Redesigning a nanobody against a GatB/YqeY domain protein

The target is a GatB/YqeY domain-containing protein from a Deltaproteobacteria bacterium.

Target sequence: MALKSRLEDELKKALKARETSRLNAIREIIGALNYAELNKSGDQAGPLSKQEETQVLSKLKKRHQESIEAFEKGNRPELAAKEKAELLVIEEFLPAGMSAEEITQMVREAIAGLGVKGMKEMGRVMAALKDKYVGRADGKVVSEEVKRQLSELAGS

Starting nanobody, numbered sequentially along the chain: QVQLVESGGGSVQPGESLRLSCQASGRSVSISPMAWYRQAPGKQRELVARIVVNGATDYGDSAWGRFTISRDNTRNTVYLQMTSLNVEDTAVYYCNGRGVSFANMVSLVDYWGRGTQVTVSS

Predicted complex (target, then binder):
């Protein structure tokens, strides 16, 4: 089911059930998706792709994670708990995380597709991957796998 | 729902200027982006200018360098300043905006004004 159709259904359920935290999180997601779509211009105008939707959700997740850390550091556990509840709702709409095997394959395909041969080109590989792993994998994990595979090429 | 009302059209001579206004009214104040399109007799409707949420602008080829779109967010109004008009600019000019559908409060839909006539003749 398309993401906006899921959000419409979940919005109705949350309103009917009077689930305030869930309702707030769903409204935030809808607003962020609409904001991203409305900022597309020129040849890029139109509905968001699934990749673009994932990028929006991943940004929201990161902002909530940062807020949780700040509230815990500031000894505001009640505010951190509110952020955590909303983060759980956002995570319901993100695609499943990538396995180690999926990350290895994604990196292999990017290196092959770019035709790169060594560590000096790591920046090009990371740039090509950014939109593919955001929200599904930790960037540190992806960068370590890129380093590993590029090192193997250079050693061959 | 949302109403878009154009004003400022009229008849002018070549080389003169006009300023079109489009005011968005209605329940939603989140109408953006906003754009001007035009349609001359016997031609397809074409983009003249667009301003998106973050203020970035696009211009159609026919408007490049002569027309300027601007926006007053406090008044929900978009303007099209047209300069150096020529007879090929004669058309009905339509205001367009995107906003949330009141049917589901999720989807984005287009809203259109009724248009304002601009006539350039010697």
């Amino acid at each position: 089911m398309a993401l906006k159709s899921r959000l419409e259904d979940e919005l109705k359920k949350a309103l009917k059930a009077r689930e305030t935290s869930r309702l707030n999180a769903i409204r935030e997601i809808i607003g962020a998706l609409n904001y991203a779509e409305l900022n597309k211009s020129g040849d890029q105008a139109g509905p968001l792709s699934k990749q673009e939707e994932t990028q929006v959700l991943s940004k929201l997740k990161k902002r909530h994670q940062e807020s949780i850390e700040a509230f815990e550091k500031g000894n505001r556990p009640e505010l951190a708990a509110k952020e955590k509840a909303e983060l759980l709702v956002i995570e319901e709409f993100l695609p499943a995380g990538m396995s180690a095997e999926e990350i290895t394959q994604m990196v292999r395909e990017a290196i092959a597709g770019l035709g790169v041969k060594g560590m000096k080109e790591m920046g090009r590989v990371m740039a090509a991957l950014k939109d593919k792993y955001v929200g599904r994998a930790d960037g540190k994990v992806v960068s370590e796998e890129v380093k590993r595979q590029l090192s193997e090429l250079a050693g061959s | 729902q949302v109403q878009l009302v154009e004003s400022g059209g009229g008849s002018v001579q070549p080389g003169e200027s006009l300023r079109l206004s489009c005011q968005a009214s209605g329940r939603s104040v989140s109408i953006s982006p906003m754009a001007w399109y035009r349609q001359a007799p016997g031609k397809q409707r074409e983009l003249v200018a667009r301003i998106v949420v973050n203020g970035a602008t696009d211009y159609g080829d026919s408007a490049w360098g002569r027309f300027t779109i601007s926006r007053d967010n406090t008044r929900n109004t978009v303007y099209l300043q047209m300069t150096s008009l020529n007879v090929e600019d004669t058309a009905v000019y339509y205001c367009n905006g995107r906003g949330v559908s009141f049917a589901n409060m999720v989807s984005l839909v287009d809203y259109w004004g009724r248009g304002t006539q601009v006539t350039v003749s010697s």

All structures and binding changes here are computational predictions, unconfirmed by measurement.

Problem: What do P33R in the nanobody's CDR1 and V106F in CDR3 do to the starting design, our first reference?

Solution: The variant ranks worse. In the reference, P33 rests on target L38, and V106 lies against target K4 and E8. Both replacements are bulkier, but without a reliable pose neither can be blamed.

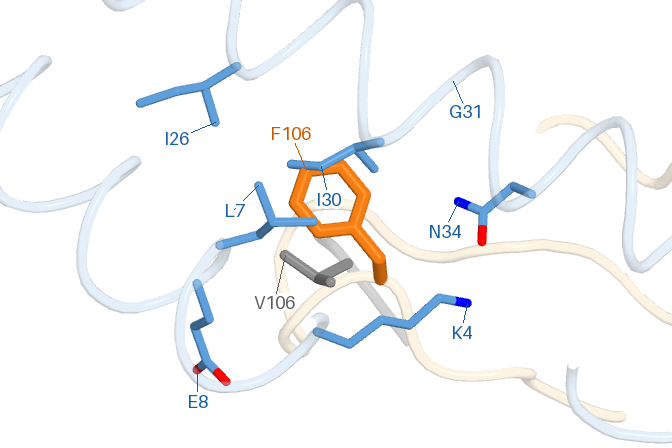
V106F on the reference pose near target K4, E8 and I30, with the old side chain gray, the new one orange and target residues blue. Only one of the repeated predictions is pictured each time, with dashes for its possible hydrogen bonds; the description keeps to bonds found in a majority of the models.

Problem: How does the combination S32V, N54P, D58Y and V106I fare?

Solution: It ranks worse, with no dependable structure. In CDR2, N54 hydrogen-bonds to target N39, and D58 to the backbone of target G42. Proline cannot donate a hydrogen bond, which may matter at 54.

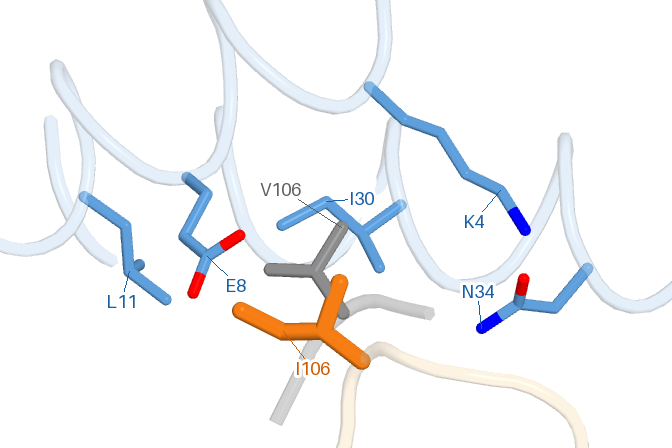
V106I beside target K4, E8, L11 and I30.

Problem: What happens with P33R, N54R, R98S and L108R?

Solution: The design ranks worse, and its placement is uncertain. Serine cannot keep the salt bridge from CDR3's R98 to target E37. Arginine at 108 also puts a charge where leucine covered target N34, E37 and L38.

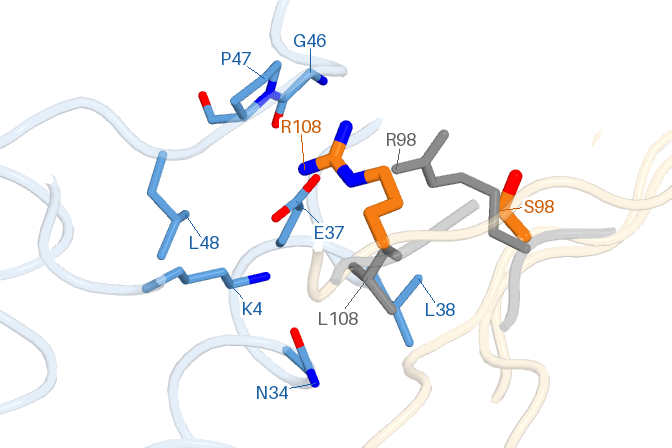
L108R and R98S on the reference pose near target N34, E37 and L38.

Problem: How do P33Y, R50P, D58L and L108R compare with the reference?

Solution: They rank worse, with no trustworthy pose. R50 only grazes target G42, but proline could distort its strand. Leucine at 58 also lacks aspartate's hydrogen-bonding group.

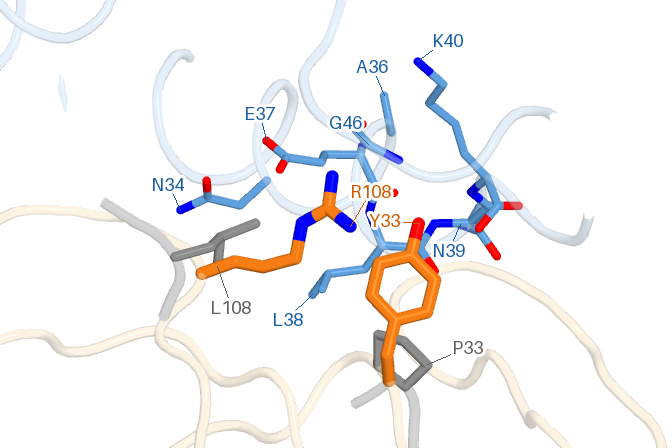
L108R and P33Y on the reference pose near target N34, E37 and L38.

Problem: What comes of S32K, D58T, R98K and L108N?

Solution: This variant ranks worse and cannot be placed confidently. Lysine keeps the charge that faced target E37, but with less reach. Polar asparagine at 108 may be a poor partner for target L38.

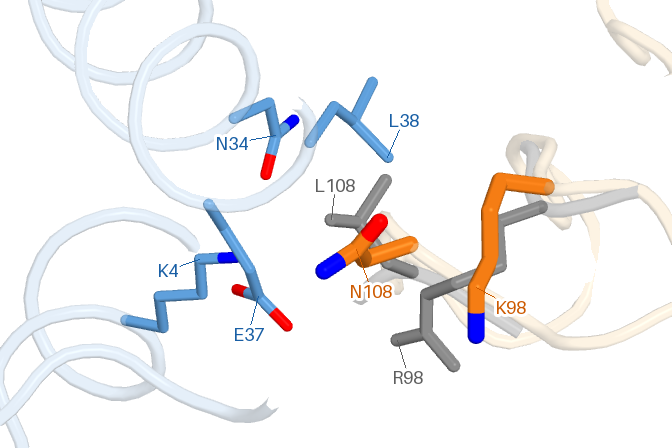
L108N and R98K on the reference pose near target N34, E37 and L38.

Problem: What is the effect of P33R with D58Y?

Solution: The pair ranks far better and becomes the reference. Where proline only touched target L38, R33 also hydrogen-bonds to the backbone of target E37, K40 and A45. Arginine's long, donor-rich side chain suits the exposed carbonyls where a helix ends in a loop.

Y58 trades aspartate's bond to target G42 for contact along target S41, G42 and D43, including a hydrogen bond to D43. The unchanged R50 now bonds to the backbone of target S41 and G42. Both substitutions appeared in losing variants, so their company evidently matters.

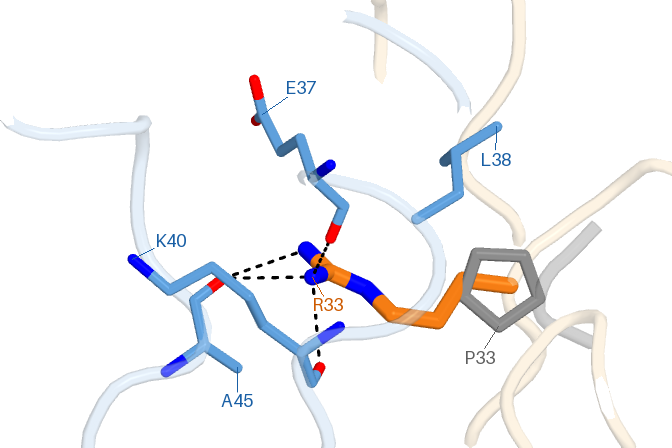
P33R among target E37, L38, K40 and A45.

Problem: Where does R50N with M105W land?

Solution: It ranks worse. The shorter N50 merely brushes target S41 and G42, losing arginine's backbone bonds. Tryptophan at 105 skims target I30 just as methionine did, so position 50 is the likelier cause.

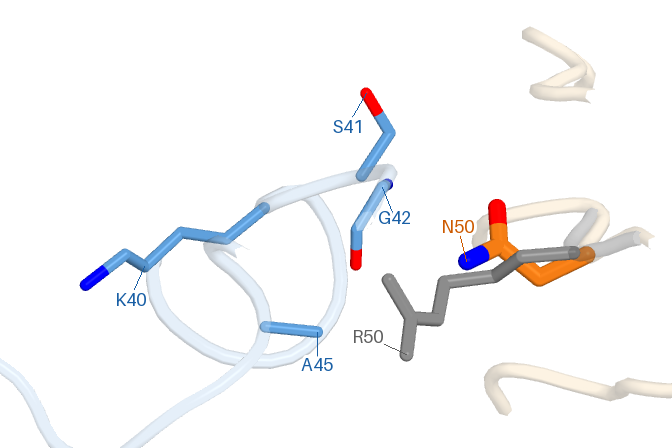
R50N beside target K40, S41, G42 and A45.

Problem: How does the nanobody respond to R50G, R98H, N104D and V106P?

Solution: It ranks far worse, with no reliable pose. The arginines holding the target's loop and E37 are both gone. Aspartate at 104 may also repel target E8, to which asparagine hydrogen-bonded.

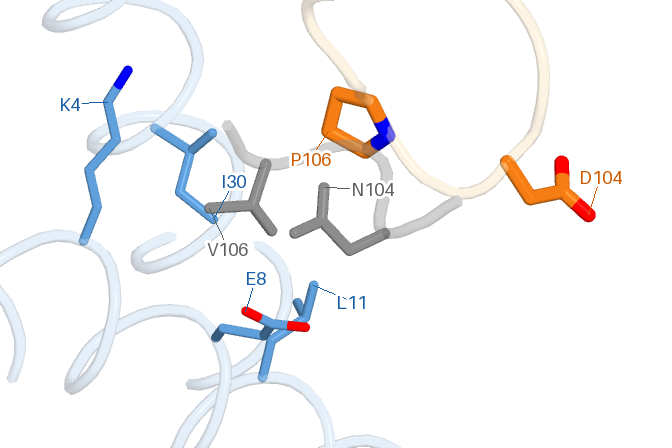
V106P and N104D on the reference pose near target K4, E8 and I30.

Problem: What about R50N, Y58H, R98S and V106W?

Solution: Together they rank far worse, and the binding mode is unresolved. The same arginines are removed, while 58 gets a smaller ring and 106 a much larger side chain. Their separate effects are unknown.

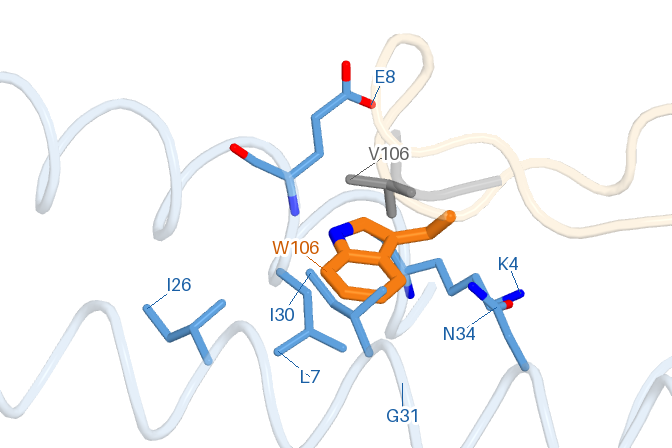
V106W on the reference pose near target K4, L7, E8 and I30.

Problem: What follows from R50L and R98T?

Solution: The variant ranks far worse. Neither residue can reproduce arginine's bonds, and the nanobody adopts a different pose, with both touching target L79. This suggests the two arginines help fix its position.

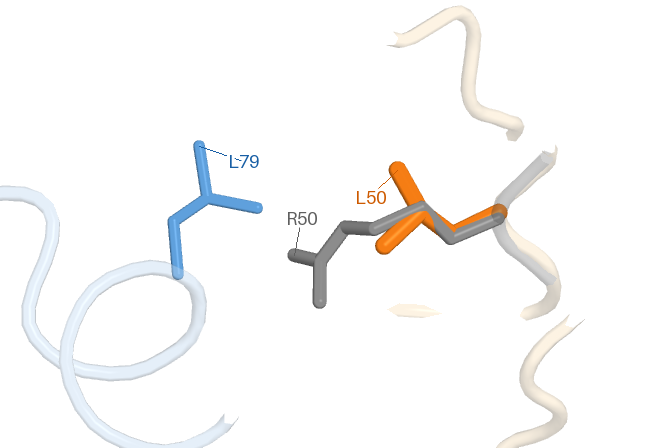
R50L near target L79, with the reference nanobody laid onto the new pose.

Problem: What do S32M, Y58D, A103S and M105I change?

Solution: The variant ranks about the same, so the reference stays. Positions 32 and 103 make no lasting contact. D58 regains its bond to target G42 but loses target D43, and R50 loses its bond to target S41.

Meanwhile I105 settles against hydrophobic target L11 and I30, which may compensate. Tyrosine at 58 appears dispensable here, hinting that R33 drove the earlier gain.

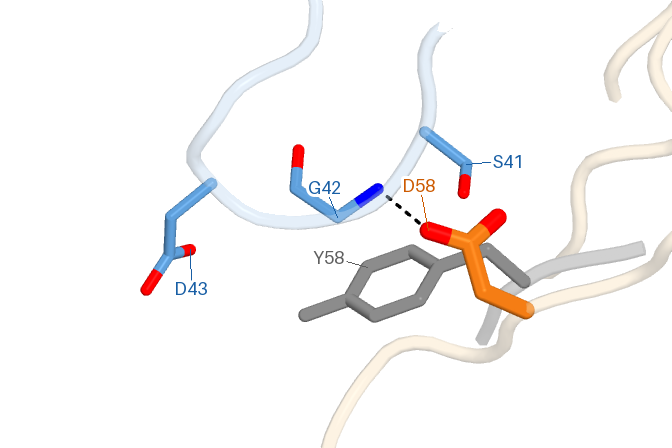
Y58D beside target S41, G42 and D43.

Problem: How does V52T perform alongside V106F?

Solution: It ranks worse. F106 adds target L7 and L11 to valine's contacts with target E8 and I30, and T52 still touches target N39 and S41. However, R33 loses its bond to target K40, and R50 its hold on target S41. A looser grip on the loop may outweigh the new helix contacts.

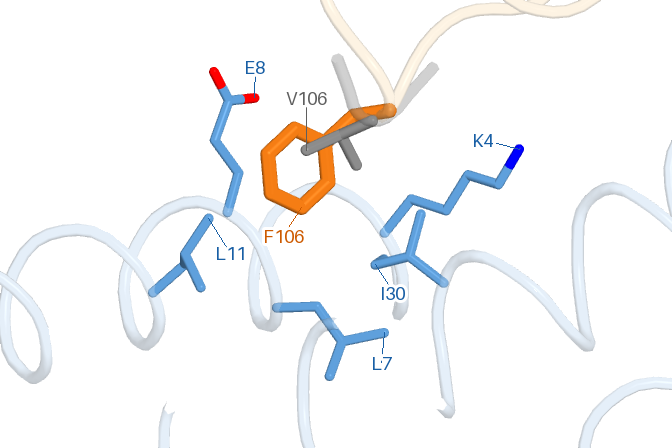
V106F among target K4, L7, E8, L11 and I30.

Problem: What results from R33I, V52A, V53I and G99S?

Solution: The design ranks far worse and has no credible pose. Isoleucine cannot make R33's hydrogen bonds, a plausible cause. The changes at 52 and 53 could also disturb the fit around target L38 and N39.

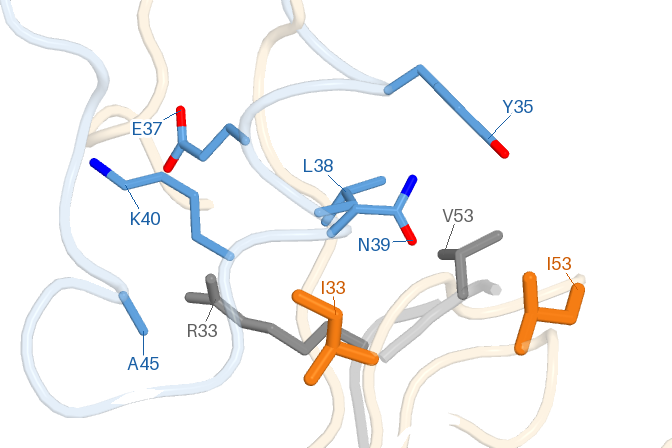
R33I and V53I on the reference pose near target E37, L38, N39 and K40.

Problem: Where do Y58E and G99D leave the design?

Solution: It ranks far worse, with its placement in doubt. Both add negative charge: 58 lies by target D43, and 99 adjoins the R98 that pairs with target E37. Repulsion is possible, but aspartate was tolerated at 58, so charge there is an incomplete explanation.

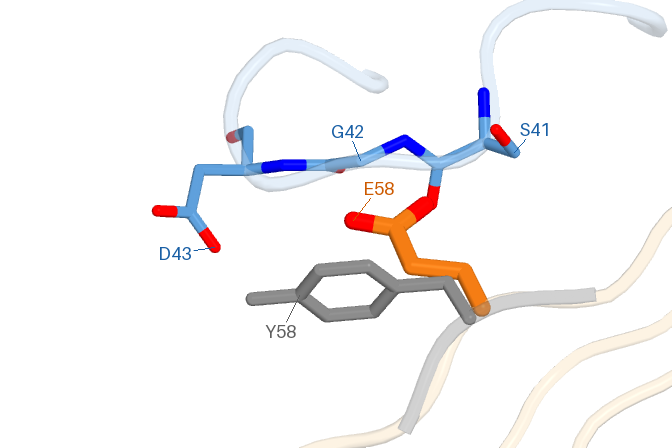
Y58E on the reference pose beside target S41, G42 and D43.

Problem: How do I31T, S32L, V106F and S107K fare?

Solution: They rank better, and all four enter the reference. F106 lies against target L7, E8, L11 and I30, a largely hydrophobic patch that suits an aromatic ring. M105 gains contact with target I30 and a backbone bond to target N34. V100 also reaches that residue, though N104 loses its bond to target E8.

T31 only grazes target L38, and L32 and K107 make no steady contact. F106 is thus the likeliest contributor, though it is not isolated and lost in two other combinations. This time R33 and R50 keep their bonds.

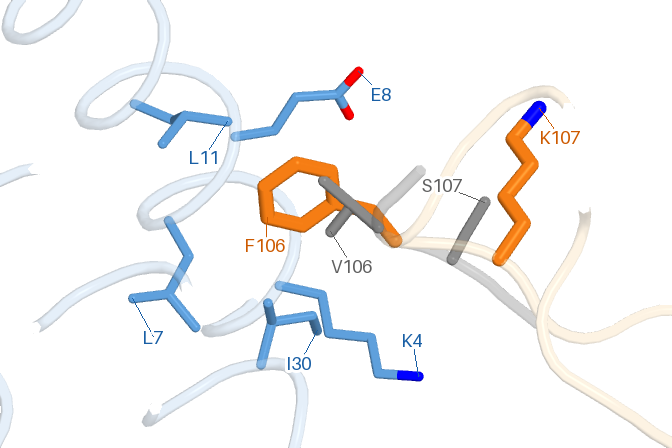
V106F and S107K near target K4, L7, E8, L11 and I30.

Problem: What happens with Y58N and F106G?

Solution: The variant ranks far worse. N58 hardly reaches target G42 and D43, and G106 gives up the hydrophobic patch, making only a backbone bond to target N34. The pose shifts and R33 loses its bonds, suggesting that the rings help hold it in place.

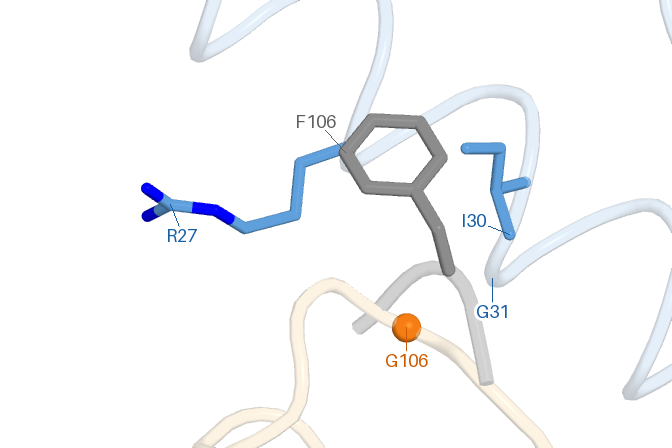
F106G near target R27, I30 and G31, with the reference nanobody laid onto the new pose.

Problem: How do L32I, V52T, Y58D and S101D compare?

Solution: They rank worse. Positions 32 and 101 stay clear of the target, and D58 bonds to target G42. T52 loses target S41, while R33 loses target L38 and its bonds to target E37 and K40. Both V52T variants weaken R33's network, which casts suspicion on threonine without proving it responsible.

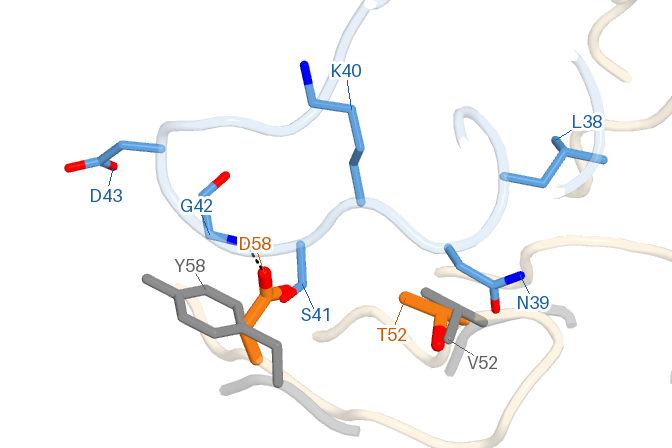
V52T and Y58D beside target N39, S41, G42 and D43.

Problem: What is the effect of V53Y, N54Q, G99F and V100Y?

Solution: The design ranks far worse, despite new contacts. Y53 extends onto target N39, Q54 adds hydrogen bonds to target Y35 and N39, and Y100 bonds to target K4 and E37. F99 only skims target L38. But R33 loses its backbone bonds, perhaps because the larger side chains push it out of register.

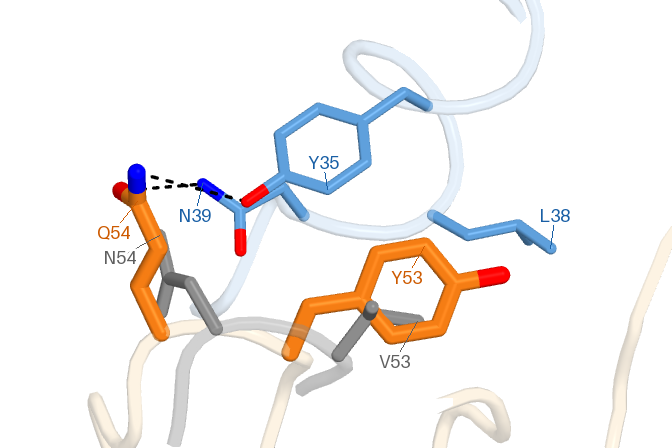
V53Y and N54Q beside target Y35, L38 and N39.

The best design carries I31T, S32L, P33R, D58Y, V106F and S107K. It ranks far better than the start, with moderate confidence in its predicted interface.

Final sequence: QVQLVESGGGSVQPGESLRLSCQASGRSVSTLRMAWYRQAPGKQRELVARIVVNGATYYGDSAWGRFTISRDNTRNTVYLQMTSLNVEDTAVYYCNGRGVSFANMFKLVDYWGRGTQVTVSS

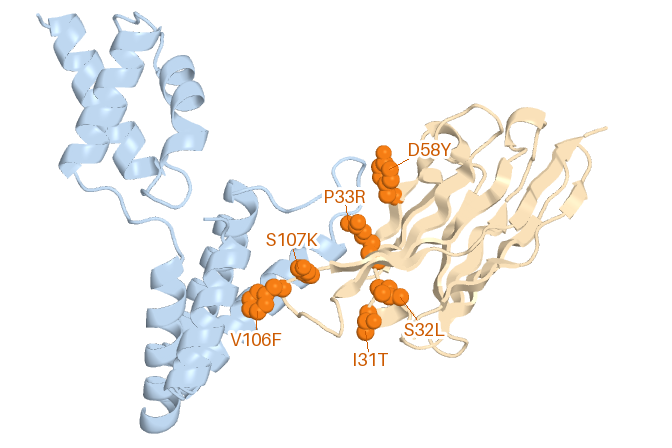
The final complex, with the target pale blue, the nanobody pale orange and the substituted side chains as orange spheres.

The predictions favor a nanobody that grips the target's helix end and following loop with arginines: R33 to the backbone of target E37, K40 and A45, R50 to that of target S41 and G42, and R98 to the charge of target E37. Compact V52, V53 and N54 fit around target L38 and N39. Tyrosine suits 58, though aspartate can be tolerated.

On the target's helices, the models favor hydrophobic side chains: F106 over target L7, L11 and I30, M105 beside it, and L108 against target L38. They disfavor combinations that remove the arginines, strip both rings at 58 and 106, put threonine at 52, or add bulk around 53, 54, 99 and 100. New contacts are not predicted to pay when they cost R33 its hydrogen bonds.